Interviewer: The target is an LTD domain-containing protein from Amphimedon queenslandica.

Target sequence: MSSGGDLTLQVTLCETVNIPPYSELETLSSVNDFSSQVGDWLLEDSLLGSKRINATTARAIITPNSHVVVRLINPTDTPVTIYKSTRVASITKLPQVNLCGVSQSTAIP

Starting binder sequence: SWYRVRIRRIFREKRGGTPYRYEVEHDLEYPSEAEARRALRRFKRNILPREGDDVLFTEMEIIEDN

Co-folded model of the target and the binder:
Amino acid sequence: MSSGGDLTLQVTLCETVNIPPYSELETLSSVNDFSSQVGDWLLEDSLLGSKRINATTARAIITPNSHVVVRLINPTDTPVTIYKSTRVASITKLPQVNLCGVSQSTAIP
Amino acid sequence: SWYRVRIRRIFREKRGGTPYRYEVEHDLEYPSEAEARRALRRFKRNILPREGDDVLFTEMEIIEDN
């Protein structure tokens, strides 16, 4: 576990999408200043708390890029439209650990 | 009781030519087992045929919450 500042960035859609019933749609999104970041980040849904949008964004681990792909899912029997610039997710930086020499409290002989 | 349809995938991603694996997960709640099973069948029908070559593993299951 690394001690770092808690930085949360917002993820917004690049274009309006329409998601058919019981379907998943992959689309591009943007995050301000993300291409200048490093390390692994956790992408989490921001739509579940919305009373107006019946869709959710899949949780994923991503790395910095000029584009962020999000996967939106419509769990209902009616189509869902999500408009350009809608905040669909947030991302927070994850601690980075090495494959070997990882310190874990549960590794007690 | 509530029932969740969990859709979990492992994707292949390359970083400078080195393969990486990452997970993508949805947990979707339904008020009955019958509704969850209907949703699961619809997701399988709508998602699985369209998965790209970057998907290494797909699991879709129903989990009962008590």

Designer: All structures and outcomes here are computed predictions, untested by experiment.

Interviewer: The first trial changes the binder's R to D at position 6 and Y to E at position 22. What happens?

Designer: It comes out far behind the starting design in the prediction. Binder position 6 makes no steady contact either way. In a binder loop, Y22 only grazes target I61 and R71, whereas E22 forms a salt bridge with R71. The pose shifts, though, and the new bridge isn't enough. The starting design remains the parent.

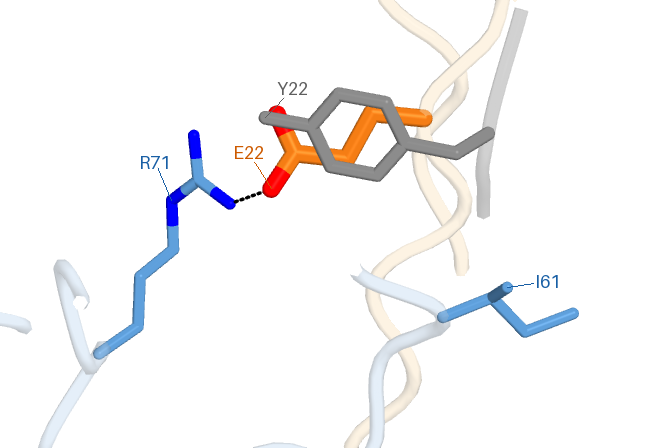
Y to E at binder position 22, with the old side chain gray, the new one orange, and target I61 and R71 blue. Throughout, dashed lines are the polar contacts of just the one model drawn; some don't hold up in repeat predictions, and the text doesn't count them.

Interviewer: What about E to Y at position 23 with F to T at position 43?

Designer: The prediction puts that far behind, with no reliable pose. Binder E23 only brushes the target, but F43, on the helix, rests against target Y22, I73 and P75. Small, polar threonine probably cannot cover that hydrophobic patch.

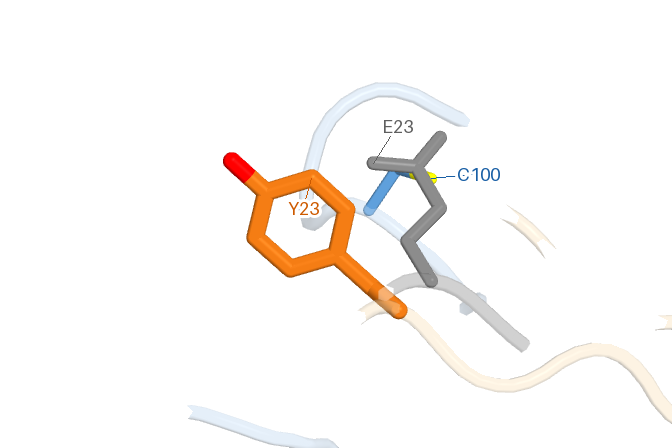
E to Y at binder position 23, shown with target C100.

Interviewer: And H to I at position 26 with Y to W at position 30?

Designer: Far behind as well, and the binder finds no clear placement. Both sit on its second strand, where H26 hydrogen-bonds to target E24 and packs against A58 and I73, while Y30 hydrogen-bonds to the backbone of target P75. Isoleucine has no polar group and tryptophan lacks the hydroxyl, so either could be responsible.

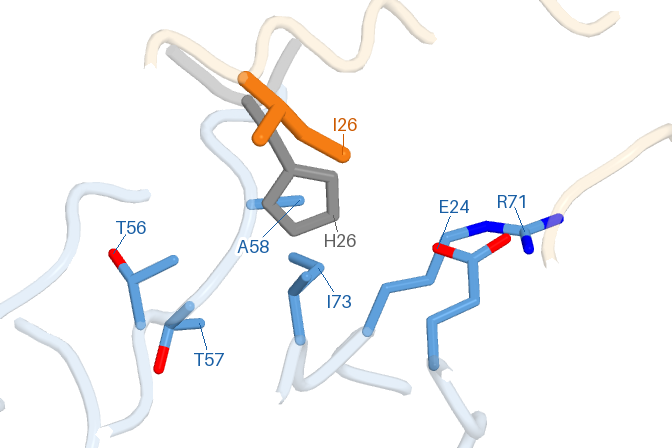
H to I at binder position 26, with target E24, A58, R71 and I73.

Interviewer: Next are R to Y at position 42 and F to I at position 43.

Designer: These fall far behind the parent, leaving the pose uncertain. Both original helix residues lean on target Y22. Isoleucine keeps position 43 hydrophobic, but its branched shape may be a poor replacement for a flat ring.

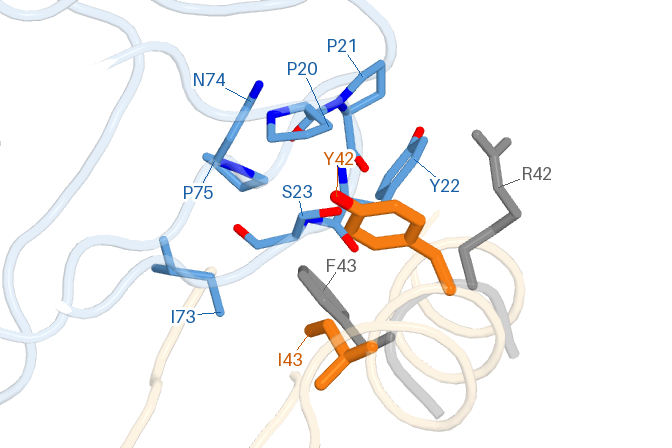
R to Y at position 42 and F to I at position 43, overlaid on the parent's pose beside target Y22, I73 and P75.

Interviewer: How do R to F at position 42 and I to Y at position 47 fare?

Designer: They land far behind, without a dependable pose. In the parent, R42 lies against target Y22 and I47 against target E24. Rigid rings might crowd this face of the helix.

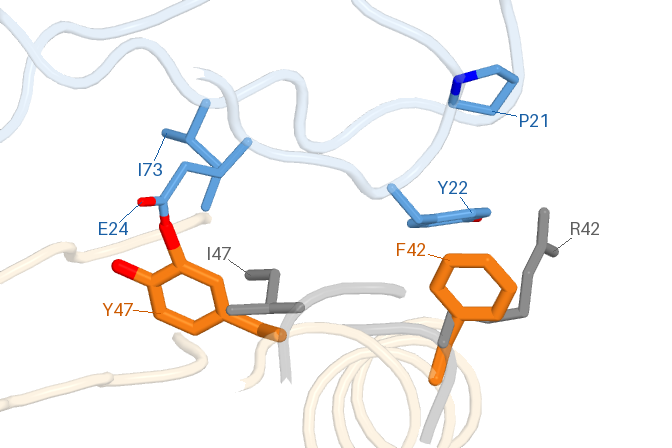
R to F at position 42 and I to Y at position 47, with target P21, Y22, E24 and I73.

Interviewer: Take E to W at position 13 with R to V at position 42.

Designer: That trial comes out far behind. The binder's loop residue 13, previously without steady contact, now packs against target I62 and T63, and binder Y22 reaches target A60. V42 still touches target Y22, but binder N46 loses its hydrogen bond to the backbone of target P21. Possibly the added packing costs the helix some of its fit.

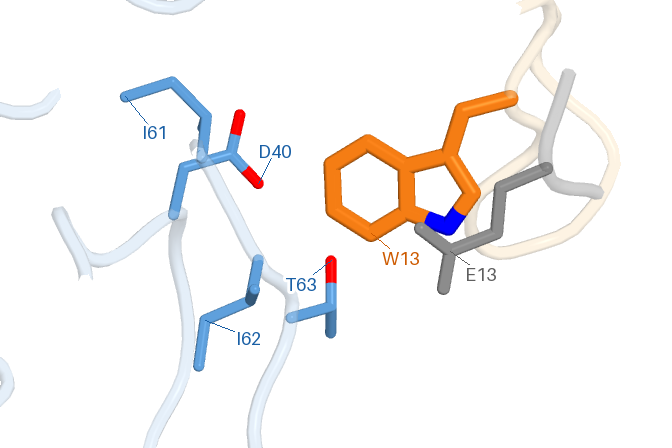
E to W at binder position 13, near target I62 and T63.

Interviewer: What comes of L to M at position 28 and Y to R at position 30?

Designer: A large step behind in the prediction, with no settled pose. Binder L28 packs against target I73 and P75, beside the hydrogen bond from Y30. Both replacements are more flexible and may hold this end of the strand less firmly.

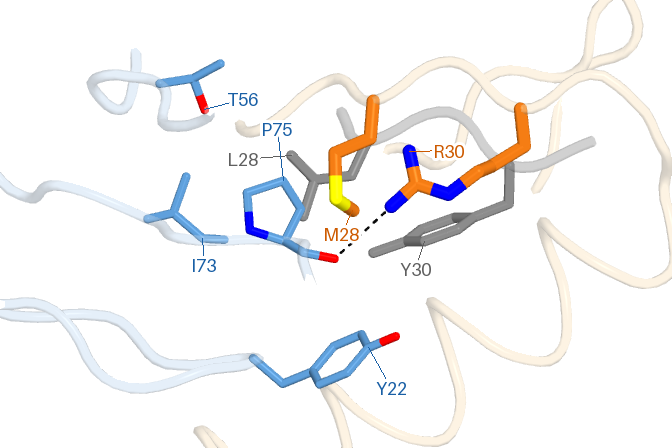
L to M at position 28 and Y to R at position 30, with target T56, I73 and P75.

Interviewer: And E to D at position 23 with H to L at position 26?

Designer: Far behind, and no convincing complex emerges. Binder E23 has little contact to lose. Leucine, like isoleucine, cannot make H26's hydrogen bond to target E24, which suggests that position 26 needs more than hydrophobic bulk.

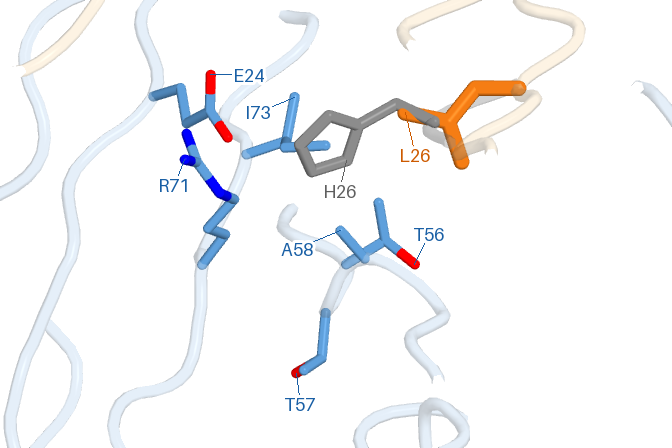
H to L at binder position 26, with target E24, A58, R71 and I73.

Interviewer: Now E to D at position 25 and F to R at position 43.

Designer: The pair ends up far behind, its placement unresolved. Binder E25 pairs backbone to backbone with target R59 and also forms a salt bridge with it. Aspartate keeps the charge but has less reach, while arginine would bring a charge to F43's hydrophobic patch.

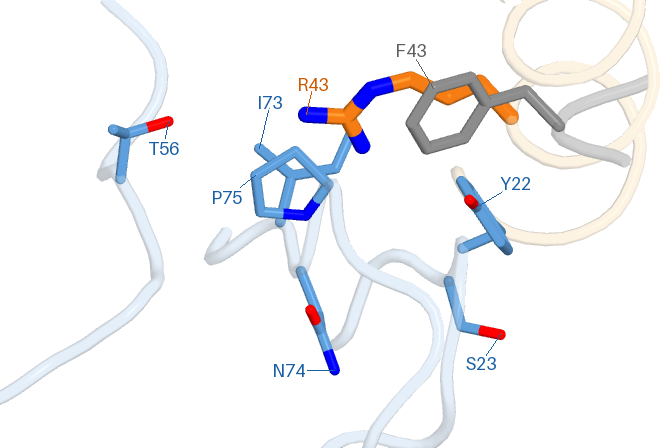
F to R at binder position 43, overlaid on the parent's pose near target Y22, I73 and P75.

Interviewer: What does F to Y at position 11 do, together with M to L at position 60?

Designer: It comes out behind. On the binder's first strand, Y11 keeps F11's packing against target R71 and adds a hydrogen bond to it. Position 60, on the third strand, has no steady contact before or after. The contacts don't explain the loss.

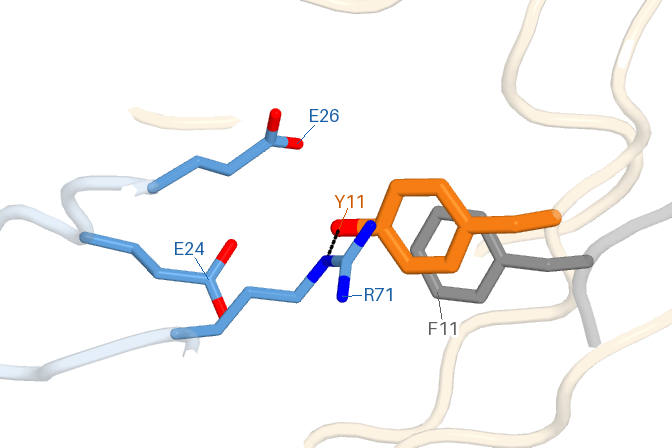
F to Y at binder position 11, with target E24, E26 and R71.

Interviewer: How about R to D at position 9 and E to Q at position 23?

Designer: The prediction places them behind the parent. On the first strand, R9 forms a salt bridge with target E24 but sits near the like charge of target R71. D9 bridges to R71 instead, while binder R50 now lies close to that arginine, so one repulsion may simply replace another. Q23 stays peripheral.

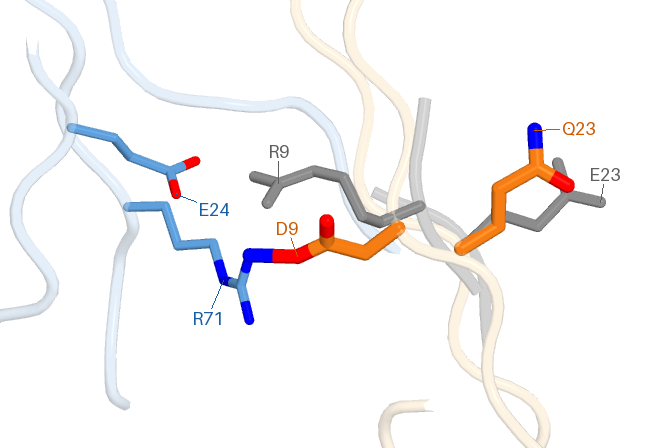
R to D at position 9 and E to Q at position 23, with target E24 and R71.

Interviewer: Then R to E at position 9 with F to M at position 43?

Designer: Far behind, with no trustworthy pose. Reversing the charge at position 9 gives up the bridge to target E24, and methionine removes the ring from target Y22, I73 and P75. Since an acid at position 9 keeps a pose in the previous trial, I suspect the missing ring.

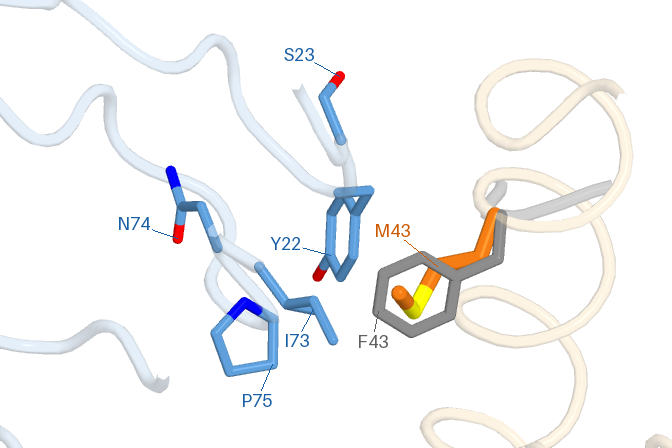
F to M at binder position 43, with target Y22, I73 and P75.

Interviewer: What follows from F to H at position 11 and H to Y at position 26?

Designer: This variant comes out behind. H11 packs against target R71 and hydrogen-bonds to it. Y26 touches target E24, A58 and I73, but without histidine's hydrogen bond to E24. The pose shifts, bringing binder Y20, Y22 and R50 against target I62, A60 and E26 respectively, apparently without making up the difference.

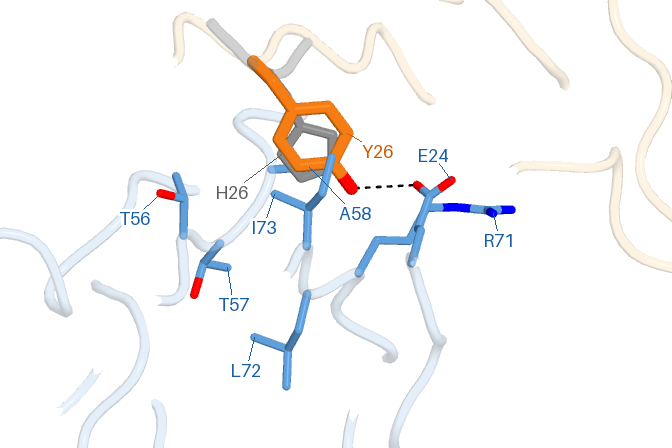
H to Y at binder position 26, with target E24, A58, R71 and I73.

Interviewer: And V to T at position 24 with H to Y at position 26?

Designer: That comes out far ahead in the prediction and becomes the parent. Here Y26 hydrogen-bonds to target E24 and the backbone of R71, and packs against E24, T56, T57, A58, R71 and I73. Just along the strand, T24 gives up valine's packing on R71 and only skims target A58, R59 and A60. The larger ring with its polar tip seems to fill this site better. Yet the same tyrosine falls behind alongside H11, so its surroundings appear to matter, and neither substitution gets sole credit.

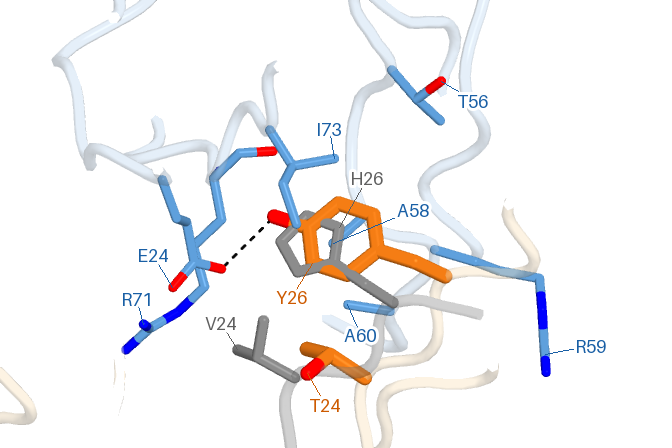
V to T at position 24 and H to Y at position 26, with target E24, A58, R59, R71 and I73.

Interviewer: From that parent, what about R to E at position 15 and F to R at position 43?

Designer: It drops far behind and loses any clear pose. The binder's loop residue R15 only grazes target T63, so the likelier cause is replacing F43 against target Y22, I73 and P75, even with Y26 in place.

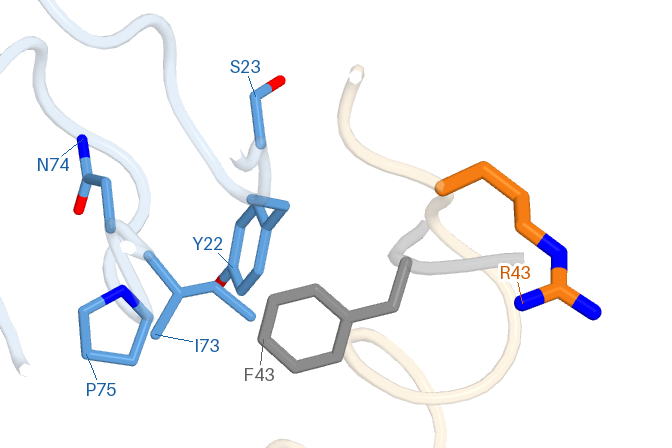
F to R at binder position 43, overlaid on the parent's pose beside target Y22, I73 and P75.

Interviewer: And R to E at position 15 with A to I at position 39?

Designer: Also far behind. E15 makes no steady contact, and I39 touches target Y22 as alanine does, but the pose shifts. Binder T24 and I47 pick up target A58 and S23. Meanwhile, binder Y26 and Y30 lose their hydrogen bonds to the target's backbone, and L28 leaves target I73. Extra bulk on the helix may pry the strand away.

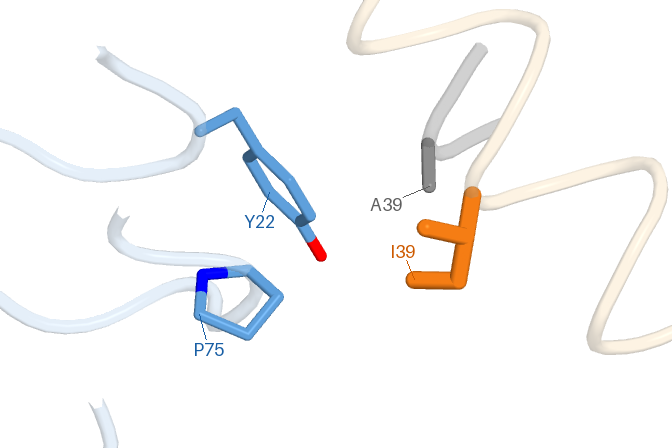
A to I at binder position 39, with target Y22 and P75.

Interviewer: Where do R to T at position 9 and E to P at position 29 lead?

Designer: They come out ahead, giving a new parent. T9 makes no steady contact, so both the bridge to target E24 and the repulsion from R71 disappear. On the second strand, P29 packs against target L48, where glutamate has no lasting contact. Binder T24 also settles against target A58 and R71. Charge relief, new packing or both could explain the gain.

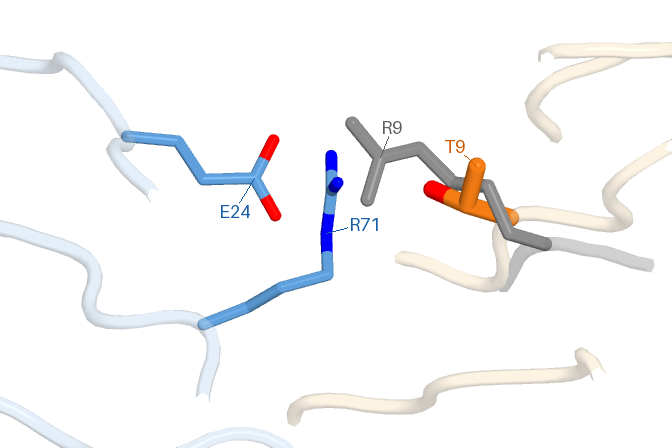
R to T at binder position 9, with target E24 and R71.

Interviewer: What about F to A at position 11 and I to L at position 47?

Designer: The prediction has that behind, so the parent stands. A11 loses contact with target R71, while L47 keeps target E24 and adds S23. Binder Y22 gains a hydrogen bond to R71, and binder R50 bridges to E24 but nears R71's like charge. Binder T24, Y26 and D27 lose contacts with target R71, L72 and R59 respectively. F11's ring may help keep that arrangement together.

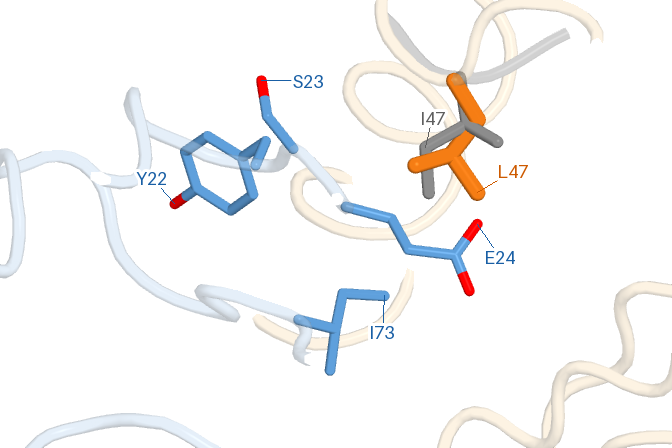
I to L at binder position 47, with target S23 and E24.

Interviewer: Which design is best overall?

Designer: The one carrying R to T at position 9, V to T at position 24, H to Y at position 26 and E to P at position 29. It comes out far ahead of the start, with a confidently predicted interface.

Final binder sequence: SWYRVRIRTIFREKRGGTPYRYETEYDLPYPSEAEARRALRRFKRNILPREGDDVLFTEMEIIEDN

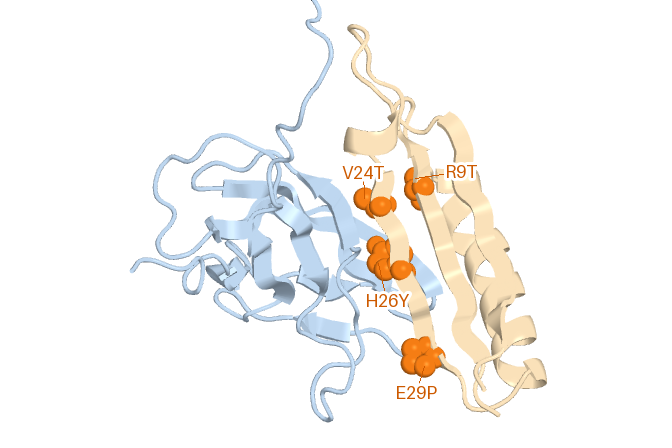
The final complex, with the target pale blue, the binder pale orange and the substituted side chains as orange spheres.

Interviewer: So what does this target want from a binder?

Designer: The predictions favor a strand and a helix working together. On the strand, E25 pairs with target R59, and both E25 and D27 offer it negative charge. Y26, accompanied by T24, fills the site around target A58 and I73 while hydrogen-bonding to E24. L28 and P29 supply nonpolar packing, and Y30 bonds to the backbone of target P75.

On the helix, they favor F43's ring against target Y22, I73 and P75, a small residue at position 39, and N46's hydrogen bonds to the target's backbone, with R42 and I47 retained. Near target R71, they favor phenylalanine at position 11 and neutral threonine at position 9.

Replacing F43 or putting a purely aliphatic residue at position 26 always loses the predicted pose, so both look best avoided, as does extra bulk on the helix face. Because the substitutions come in pairs, each preference is an inference, and a new contact alone is no assurance of better predicted binding.